User: The target is a bacterial MoaD/ThiS family protein: MPTVHIPALFRERCGGAAAVQVEGRTLGELLLELDRRCPGIYGLIVENGAIRPELAIAIRGEVGTYSLDEPIDPDADVAIVPAIAGGRS

The starting design is a 92-residue minibinder: SLRKEIKKFVEEIKKKIKEKLKGIEELSDKEEERLLEEFRSEAIKEFREKFKGNKEVNSLLVEFYLGIYRKPDGWVVPFFIELRPIPPWLQQ

Structure prediction before any mutation:
């Protein structure tokens, strides 16, 4: 069963949990199941069928621009990573 | 190349953060948020200093994705820097 790591910002929605195990064969299914445990979290993560631009997803520690159709292994760790606005260096 | 230098920077920062977290088995939510903000601020400062005066970097928008989370066998530090062209309306 995949494990979703919840950033501290969202943990109140999950009853204070830092990690939640949920079922899902794709990232989208996983996040829908997450919403059942953490009411309202789906809308904080997903907008218009995609991960919101102010967030990134890490799968097995690898950050990327994953689609909601991304396959998720049964033992994967998935993390929600808030972005920091960049600028000119 | 710039992408290789960015990748090396990312791995160096991940290493530093993992070392600072070594021996810490748990953090309260507030401690975690505070440390993460310090890590993010330090990473931005180091990036700006390392790439100071780099004309290619100065022509790009830089976005940081930096987090930390705990697994039974240690801390994981997802870190990624995305570079995008500066839109023409923002170059002035």
């Amino acid at each position: 069963m995949p494990t979703v790591h919840i950033p501290a910002l969202f943990r109140e929605r999950c009853g204070g949990a830092a990690a939640v195990q949920v079922e899902g064969r794709t990232l989208g299914e996983l996040l829908l199941e997450l919403d059942r445990r953490c009411p309202g979290i789906y809308g904080l993560i997903v907008e218009n069928g995609a991960i919101r631009p102010e967030l990134a997803i890490a799968i097995r520690g690898e950050v990327g621009t994953y689609s909601l159709d991304e396959p998720i292994d049964p033992d994967a760790d998935v993390a929600i990573v808030p972005a920091i606005a960049g600028g000119r260096s | 190349s710039l992408r290789k230098e960015i990748k090396k920077f990312v791995e160096e920062i991940k290493k530093k953060i993992k070392e600072k977290l070594k021996g810490i088995e748990e953090l309260s939510d507030k401690e975690e948020e505070r440390l993460l903000e310090e890590f993010r601020s330090e990473a931005i400062k180091e990036f700006r200093e390392k790439f100071k005066g780099n004309k290619e970097v100065n022509s790009l928008l830089v976005e940081f994705y930096l987090g930390i989370y705990r697994k039974p066998d240690g801390w994981v530090v997802p870190f990624f820097i995305e570079l995008r062209p500066i839109p023409p309306w923002l170059q002035q």

Where does it sit on the target?

Expert: Every structure and binding outcome discussed here is computed, not measured. The binder's first strand makes backbone hydrogen bonds with Ile84 and Gly87 near the target's C terminus. Its second helix meets target Ala8 and Arg11, and its second strand lies against target His5, Asp77 and Ala79. Each binder mutant is compared with the working design, meaning the best one so far.

User: What does Arg70 to Ser do in the second strand?

Expert: Predicted affinity is about the same. Either side chain only grazes target His5, so this position seems to contribute little. Binder Arg40 loses a hydrogen bond to the backbone of target Pro82 at no evident cost. The starting design stays.

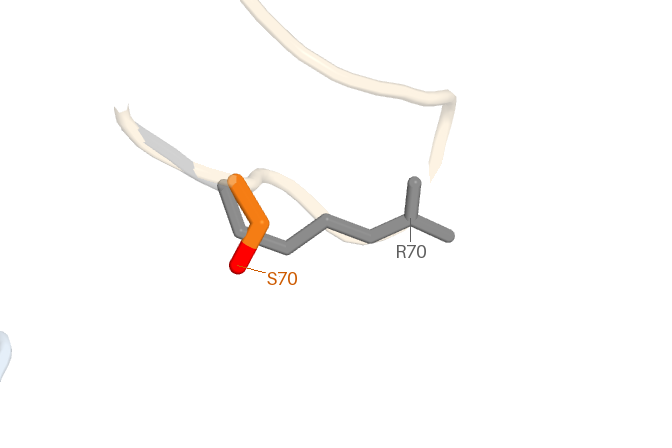
Arg70 to Ser, with the old side chain gray and the new one orange; target residues, blue in close-ups, are too distant to appear here. Throughout, dashed lines are the polar contacts of just the one model drawn; some don't hold up in repeat predictions, and the text doesn't count them.

User: And its neighbor, Tyr69 to Thr?

Expert: This mutant is far inferior by the score and is dropped. The tyrosine rests on target His5 and Ala79 and hydrogen bonds to target Asp77. Threonine is probably too short to span that patch, but the mutant cannot be placed reliably, so its contacts are unknown.

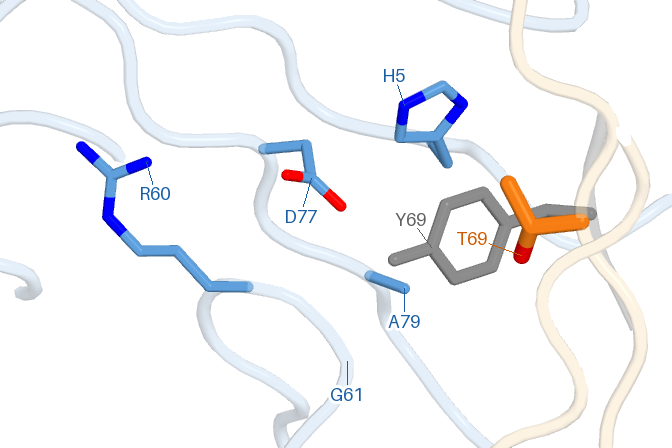
Tyr69 to Thr, overlaid on the earlier pose, near target His5, Asp77 and Ala79.

User: What about Glu63 to Val in the first strand?

Expert: Predicted affinity is higher, and this becomes the working design. Glutamate only brushes target Ile84 and Gly86; valine brushes those and Ala83. Elsewhere, binder Ile44 and Phe64 now pack against target Gly86 and binder Arg48 hydrogen bonds to its backbone, while binder Arg40 loses its bond to target Pro82. Valine favors strands and may help seat the target's tail indirectly.

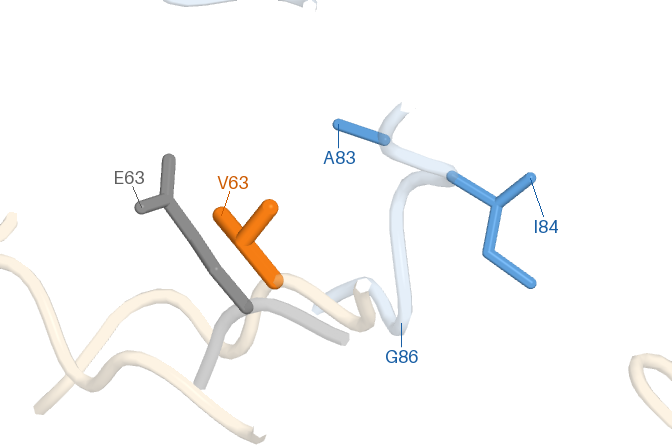
Glu63 to Val, with target Ala83, Ile84 and Gly86.

User: How do Asp29 to Tyr and Arg40 to Val fare together in the second helix?

Expert: The pair is inferior by the score and is not kept. Binder position 29 trades a salt bridge with target Arg11 for packing on target Ala8, while position 40 still contacts target Ile84. Losing the charge pair is a plausible cause, though neither mutation is isolated.

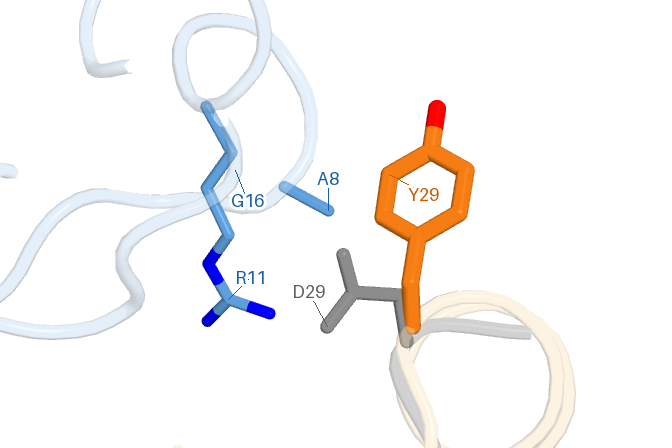
Asp29 to Tyr, with target Ala8, Arg11 and Gly16.

User: What happens with Tyr69 to Lys?

Expert: Predicted affinity is much lower, so tyrosine stays. In the working design it covers target His5, Asp77 and Ala79, hydrogen bonding to Asp77 and the target's Gly61 backbone. Lysine could in principle pair with the aspartate, but no trustworthy pose emerges. A flexible, charged chain seems a poor substitute for the ring.

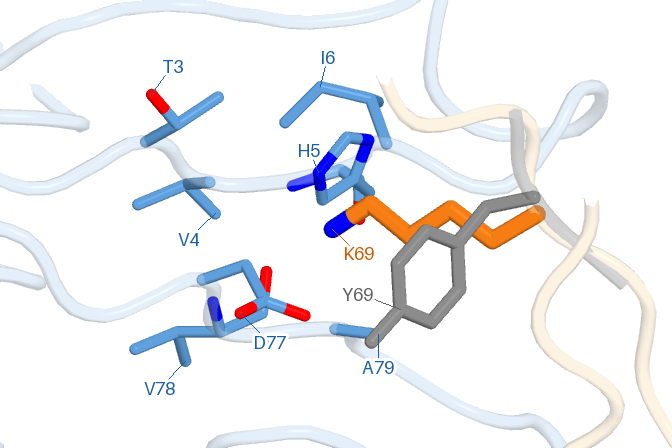
Tyr69 to Lys, superimposed on the earlier pose, near target His5, Asp77 and Ala79.

User: And Glu33 to Arg, in the second helix, with Arg70 to Asp?

Expert: By the score this mutant is inferior, and it is set aside. Binder position 33 still packs against target Ala8, and position 70 still skims target His5. Binder Arg84 loses a hydrogen bond to the backbone of target Pro53, but the contacts do not reveal which charge reversal matters.

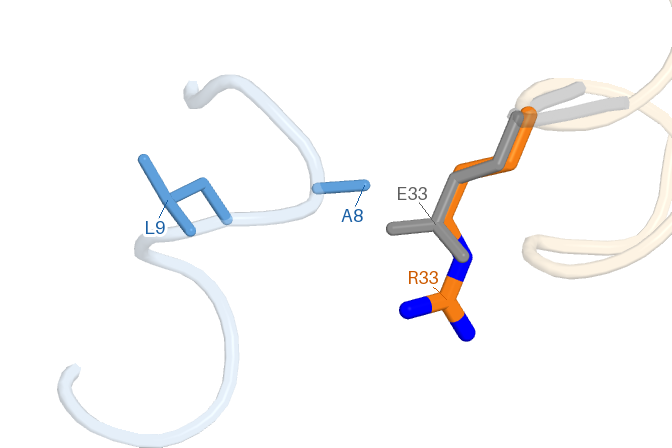
Glu33 to Arg, with target Ala8 and Leu9.

User: What does Phe80 to Gly do in the fourth strand?

Expert: It is superior by the score and is carried forward. The ring packs against target Val63, which glycine hardly reaches, and binder Tyr69 loses its hydrogen bond to target Gly61. Those losses do not explain the gain; possibly a bulky residue here hinders the fit elsewhere.

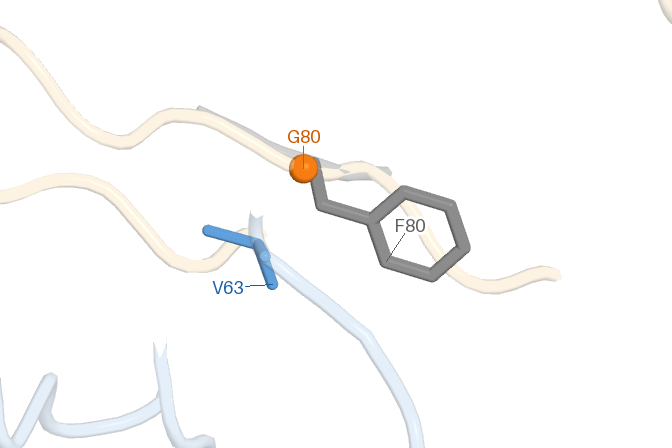
Phe80 to Gly, with target Val63.

User: How about Asn58 to Tyr in the third helix?

Expert: Predicted affinity is essentially unchanged, so asparagine remains. In the working design it only grazes target Ser89, and tyrosine finds no lasting contact. There appears to be little to lose here.

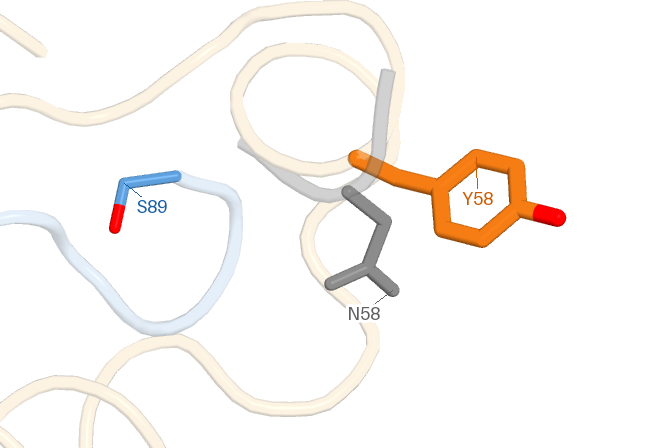
Asn58 to Tyr, with target Ser89.

User: And Val62 to His in the first strand?

Expert: The two are about level by the score, and valine stays. Both make a backbone hydrogen bond with target Gly86, which needs no particular side chain and may explain the tolerance. Binder Arg48 and Phe64 lose their contacts with that glycine without a clear penalty.

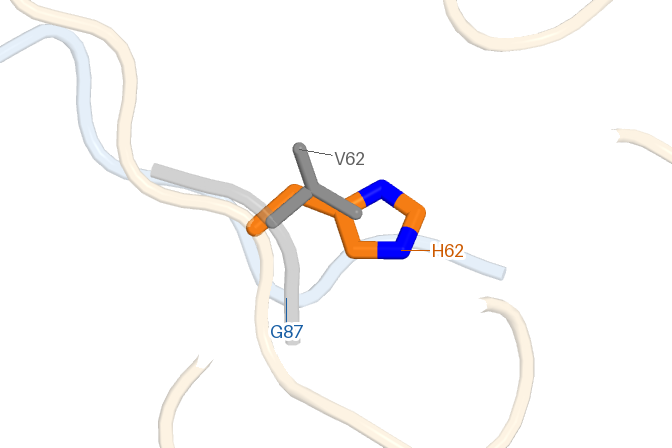
Val62 to His, with target Gly87.

User: What about Tyr69 to Phe with Lys71 to Tyr, both in the second strand?

Expert: Predicted affinity is far lower, and neither is kept. Phenylalanine retains packing on target His5 and Ala79 and adds Val81, but loses the packing and hydrogen bond with target Asp77. Binder Tyr71 lies against target His5 and Asp77 without lysine's salt bridge. The aspartate thus loses two polar partners, a likely cost that cannot be assigned to either mutation alone.

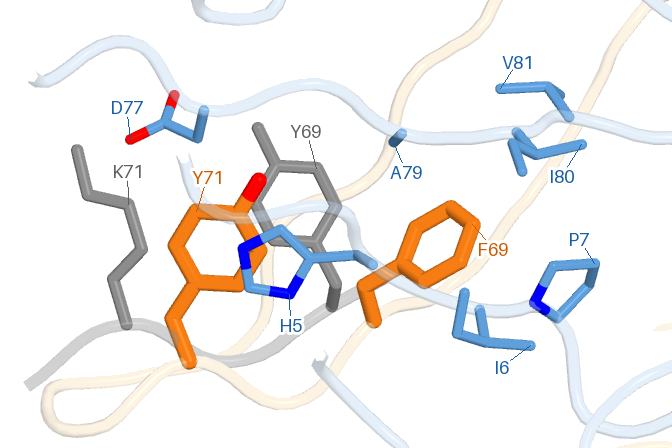
Tyr69 to Phe and Lys71 to Tyr, near target His5, Asp77, Ala79 and Val81.

User: How does Tyr65 to Ala, in the first strand, fare with Ile86 to Leu, in a loop?

Expert: This mutant is superior by the score, and both mutations join the working design. Tyrosine contacts target Leu55, Ala56, Val63 and Ala83, whereas alanine keeps only Ala83. Binder position 86 packs against target Arg88 either way.

Binder Leu61 gains packing on target Ala85, as does binder Val63 on target Ala83 and Ile84. Meanwhile, binder Tyr69 loses its hydrogen bond to target Asp77, and binder Pro78 its contact with target Val81. The smaller alanine may let the strands lie closer, but leucine's share is unknown.

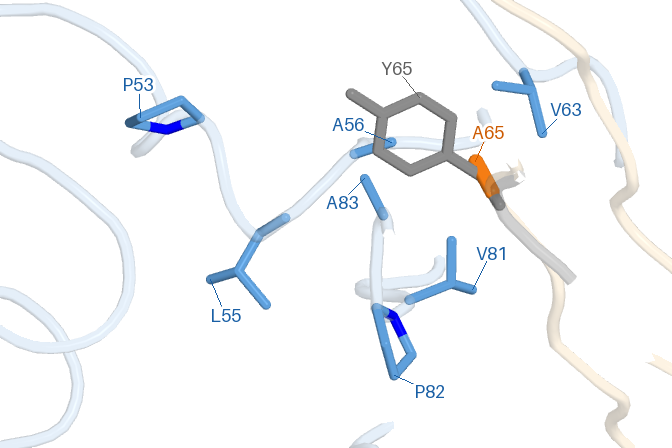
Tyr65 to Ala, near target Leu55, Ala56, Val63 and Ala83.

User: What does Gly80 to Tyr do?

Expert: Predicted affinity is lower, so glycine stays. The ring packs against target Val63, binder Tyr69 and Pro78 regain the contacts just lost, and binder Arg40 meets target Pro82. However, binder Leu66 loses its backbone hydrogen bond with that proline, and binder Val63 its packing on target Ile84. As with phenylalanine, bulk here may compromise the fit along the target's C-terminal strand.

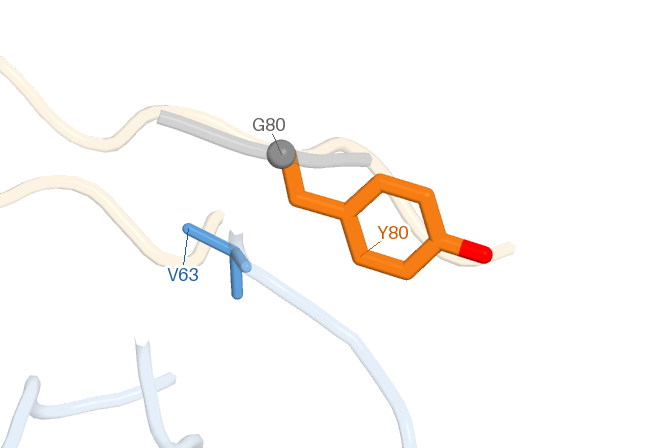
Gly80 to Tyr, with target Val63.

User: And Lys14 to Val in the first helix?

Expert: It makes no appreciable difference by the score and is not adopted. Lysine only skims target Gly61 and Glu62, and valine has no consistent contact, suggesting a peripheral position.

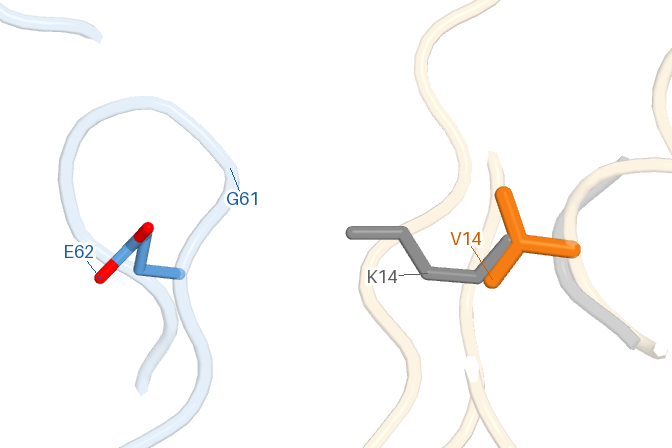
Lys14 to Val, with target Gly61 and Glu62.

User: What about Tyr69 to Ser together with Phe79 to Val, a fourth-strand mutation?

Expert: The mutant is far inferior by the score and is discarded. Serine packs against and hydrogen bonds to target His5, but gives up target Asp77 and Ala79. Binder position 79 hardly meets target Val63 in either form. Binder Leu61, Val63 and Leu66 also lose contacts along the target's C-terminal strand. The other position 69 mutants make the missing tyrosine the likelier cause, though Phe79 to Val may contribute.

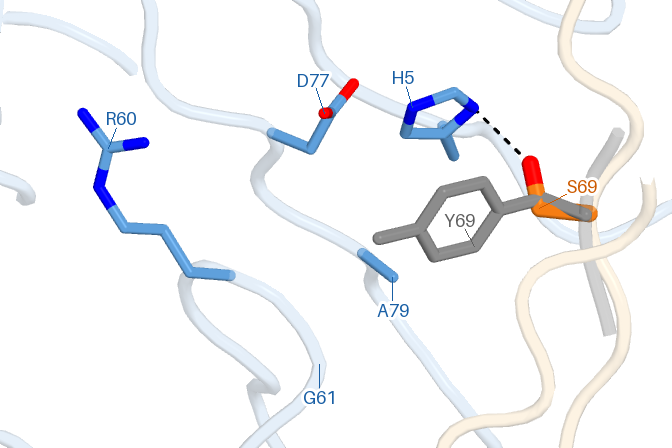
Tyr69 to Ser, near target His5, Asp77 and Ala79.

User: How does Arg48 to Val fare in the second helix?

Expert: Predicted affinity holds about steady, and arginine is retained. Its hydrogen bond to the backbone of target Gly86 gives way to packing on target Gly87, and binder Val63 gains contact with target Ala85. These changes may offset one another.

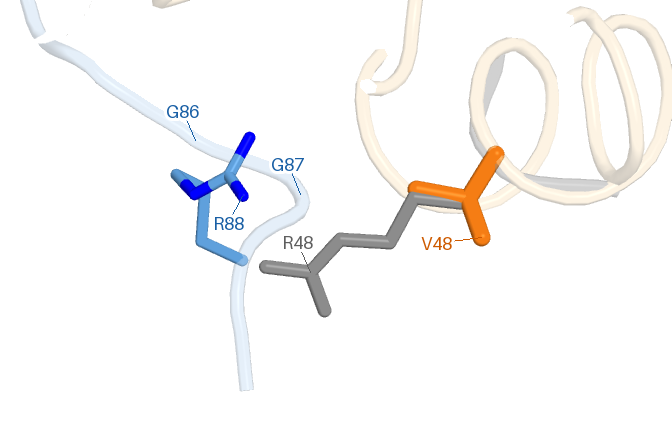
Arg48 to Val, with target Gly86, Gly87 and Arg88.

User: And the loop mutation Pro78 to Val?

Expert: It is roughly a tie by the score, so proline stays. Both rest on target Ala58, and valine also reaches target Val81. Either compact, nonpolar side chain seems adequate for this patch.

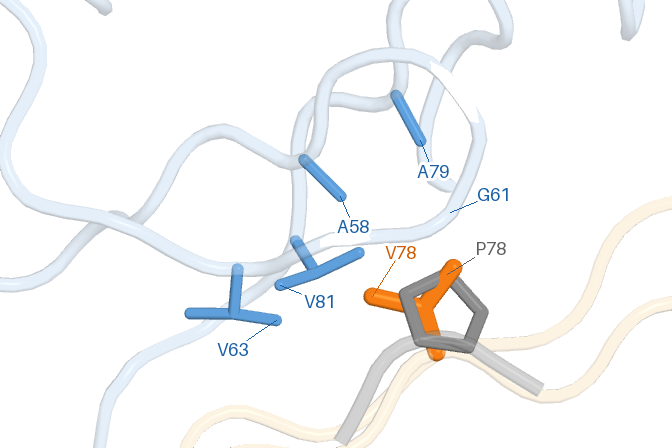
Pro78 to Val, near target Ala58, Val63 and Val81.

User: What does Asn58 to Tyr do in the current working design?

Expert: Again, predicted affinity scarcely moves, and the mutation is not kept. Asparagine now makes a backbone hydrogen bond to target Arg88, which tyrosine only brushes. That bond appears to count for little.

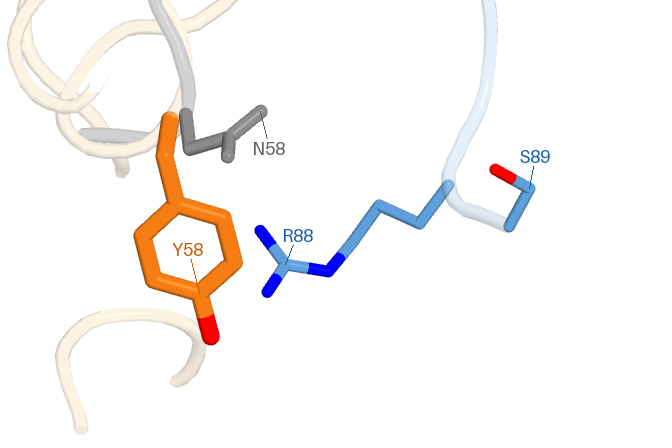
Asn58 to Tyr, with target Arg88 and Ser89.

User: Which design is best overall?

Expert: The one carrying Glu63 to Val, Tyr65 to Ala, Phe80 to Gly and Ile86 to Leu. It is far superior to the start by the score, and its interface is confidently predicted.

Its sequence is: SLRKEIKKFVEEIKKKIKEKLKGIEELSDKEEERLLEEFRSEAIKEFREKFKGNKEVNSLLVVFALGIYRKPDGWVVPFGIELRPLPPWLQQ

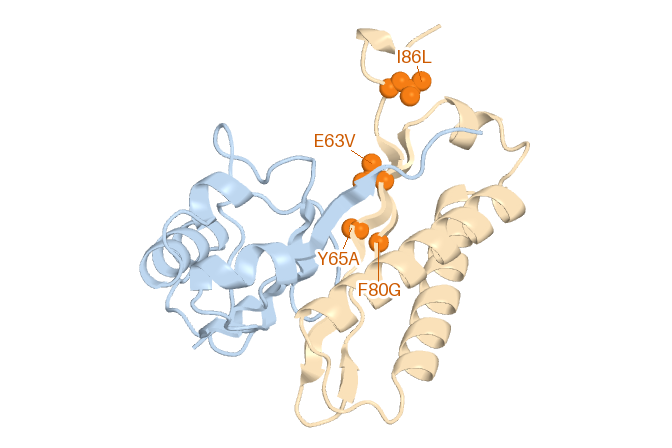
The final complex, with the target pale blue, the binder pale orange and side chains that differ from the start as orange spheres.

User: What does this target want from a binder?

Expert: The predictions favor a strand lying closely along the target's C terminus, with binder Val62, Phe64 and Leu66 making backbone hydrogen bonds to target Gly86, Ile84 and Pro82. In the binder, they prefer valine to glutamate at 63, glycine to an aromatic ring at 80, and alanine at 65 together with leucine at 86. Extra side-chain contacts do not necessarily raise predicted affinity.

They also favor binder Tyr69 across target His5, Asp77 and Ala79: every mutant replacing it, alone or in a pair, has much lower predicted affinity. Complementary charges look worth preserving, with binder Lys71 facing target Asp77 and binder Asp29 and Glu32 facing target Arg11, although the evidence comes from double mutants and Glu32 is untested.

Binder positions 14, 48, 58, 62 and 78 tolerate the substitutions tried, and 70 accepts serine. On these predictions, avoid replacing Tyr69, adding a ring at 80, breaking the salt bridges, or reversing the charges at 33 and 70 together.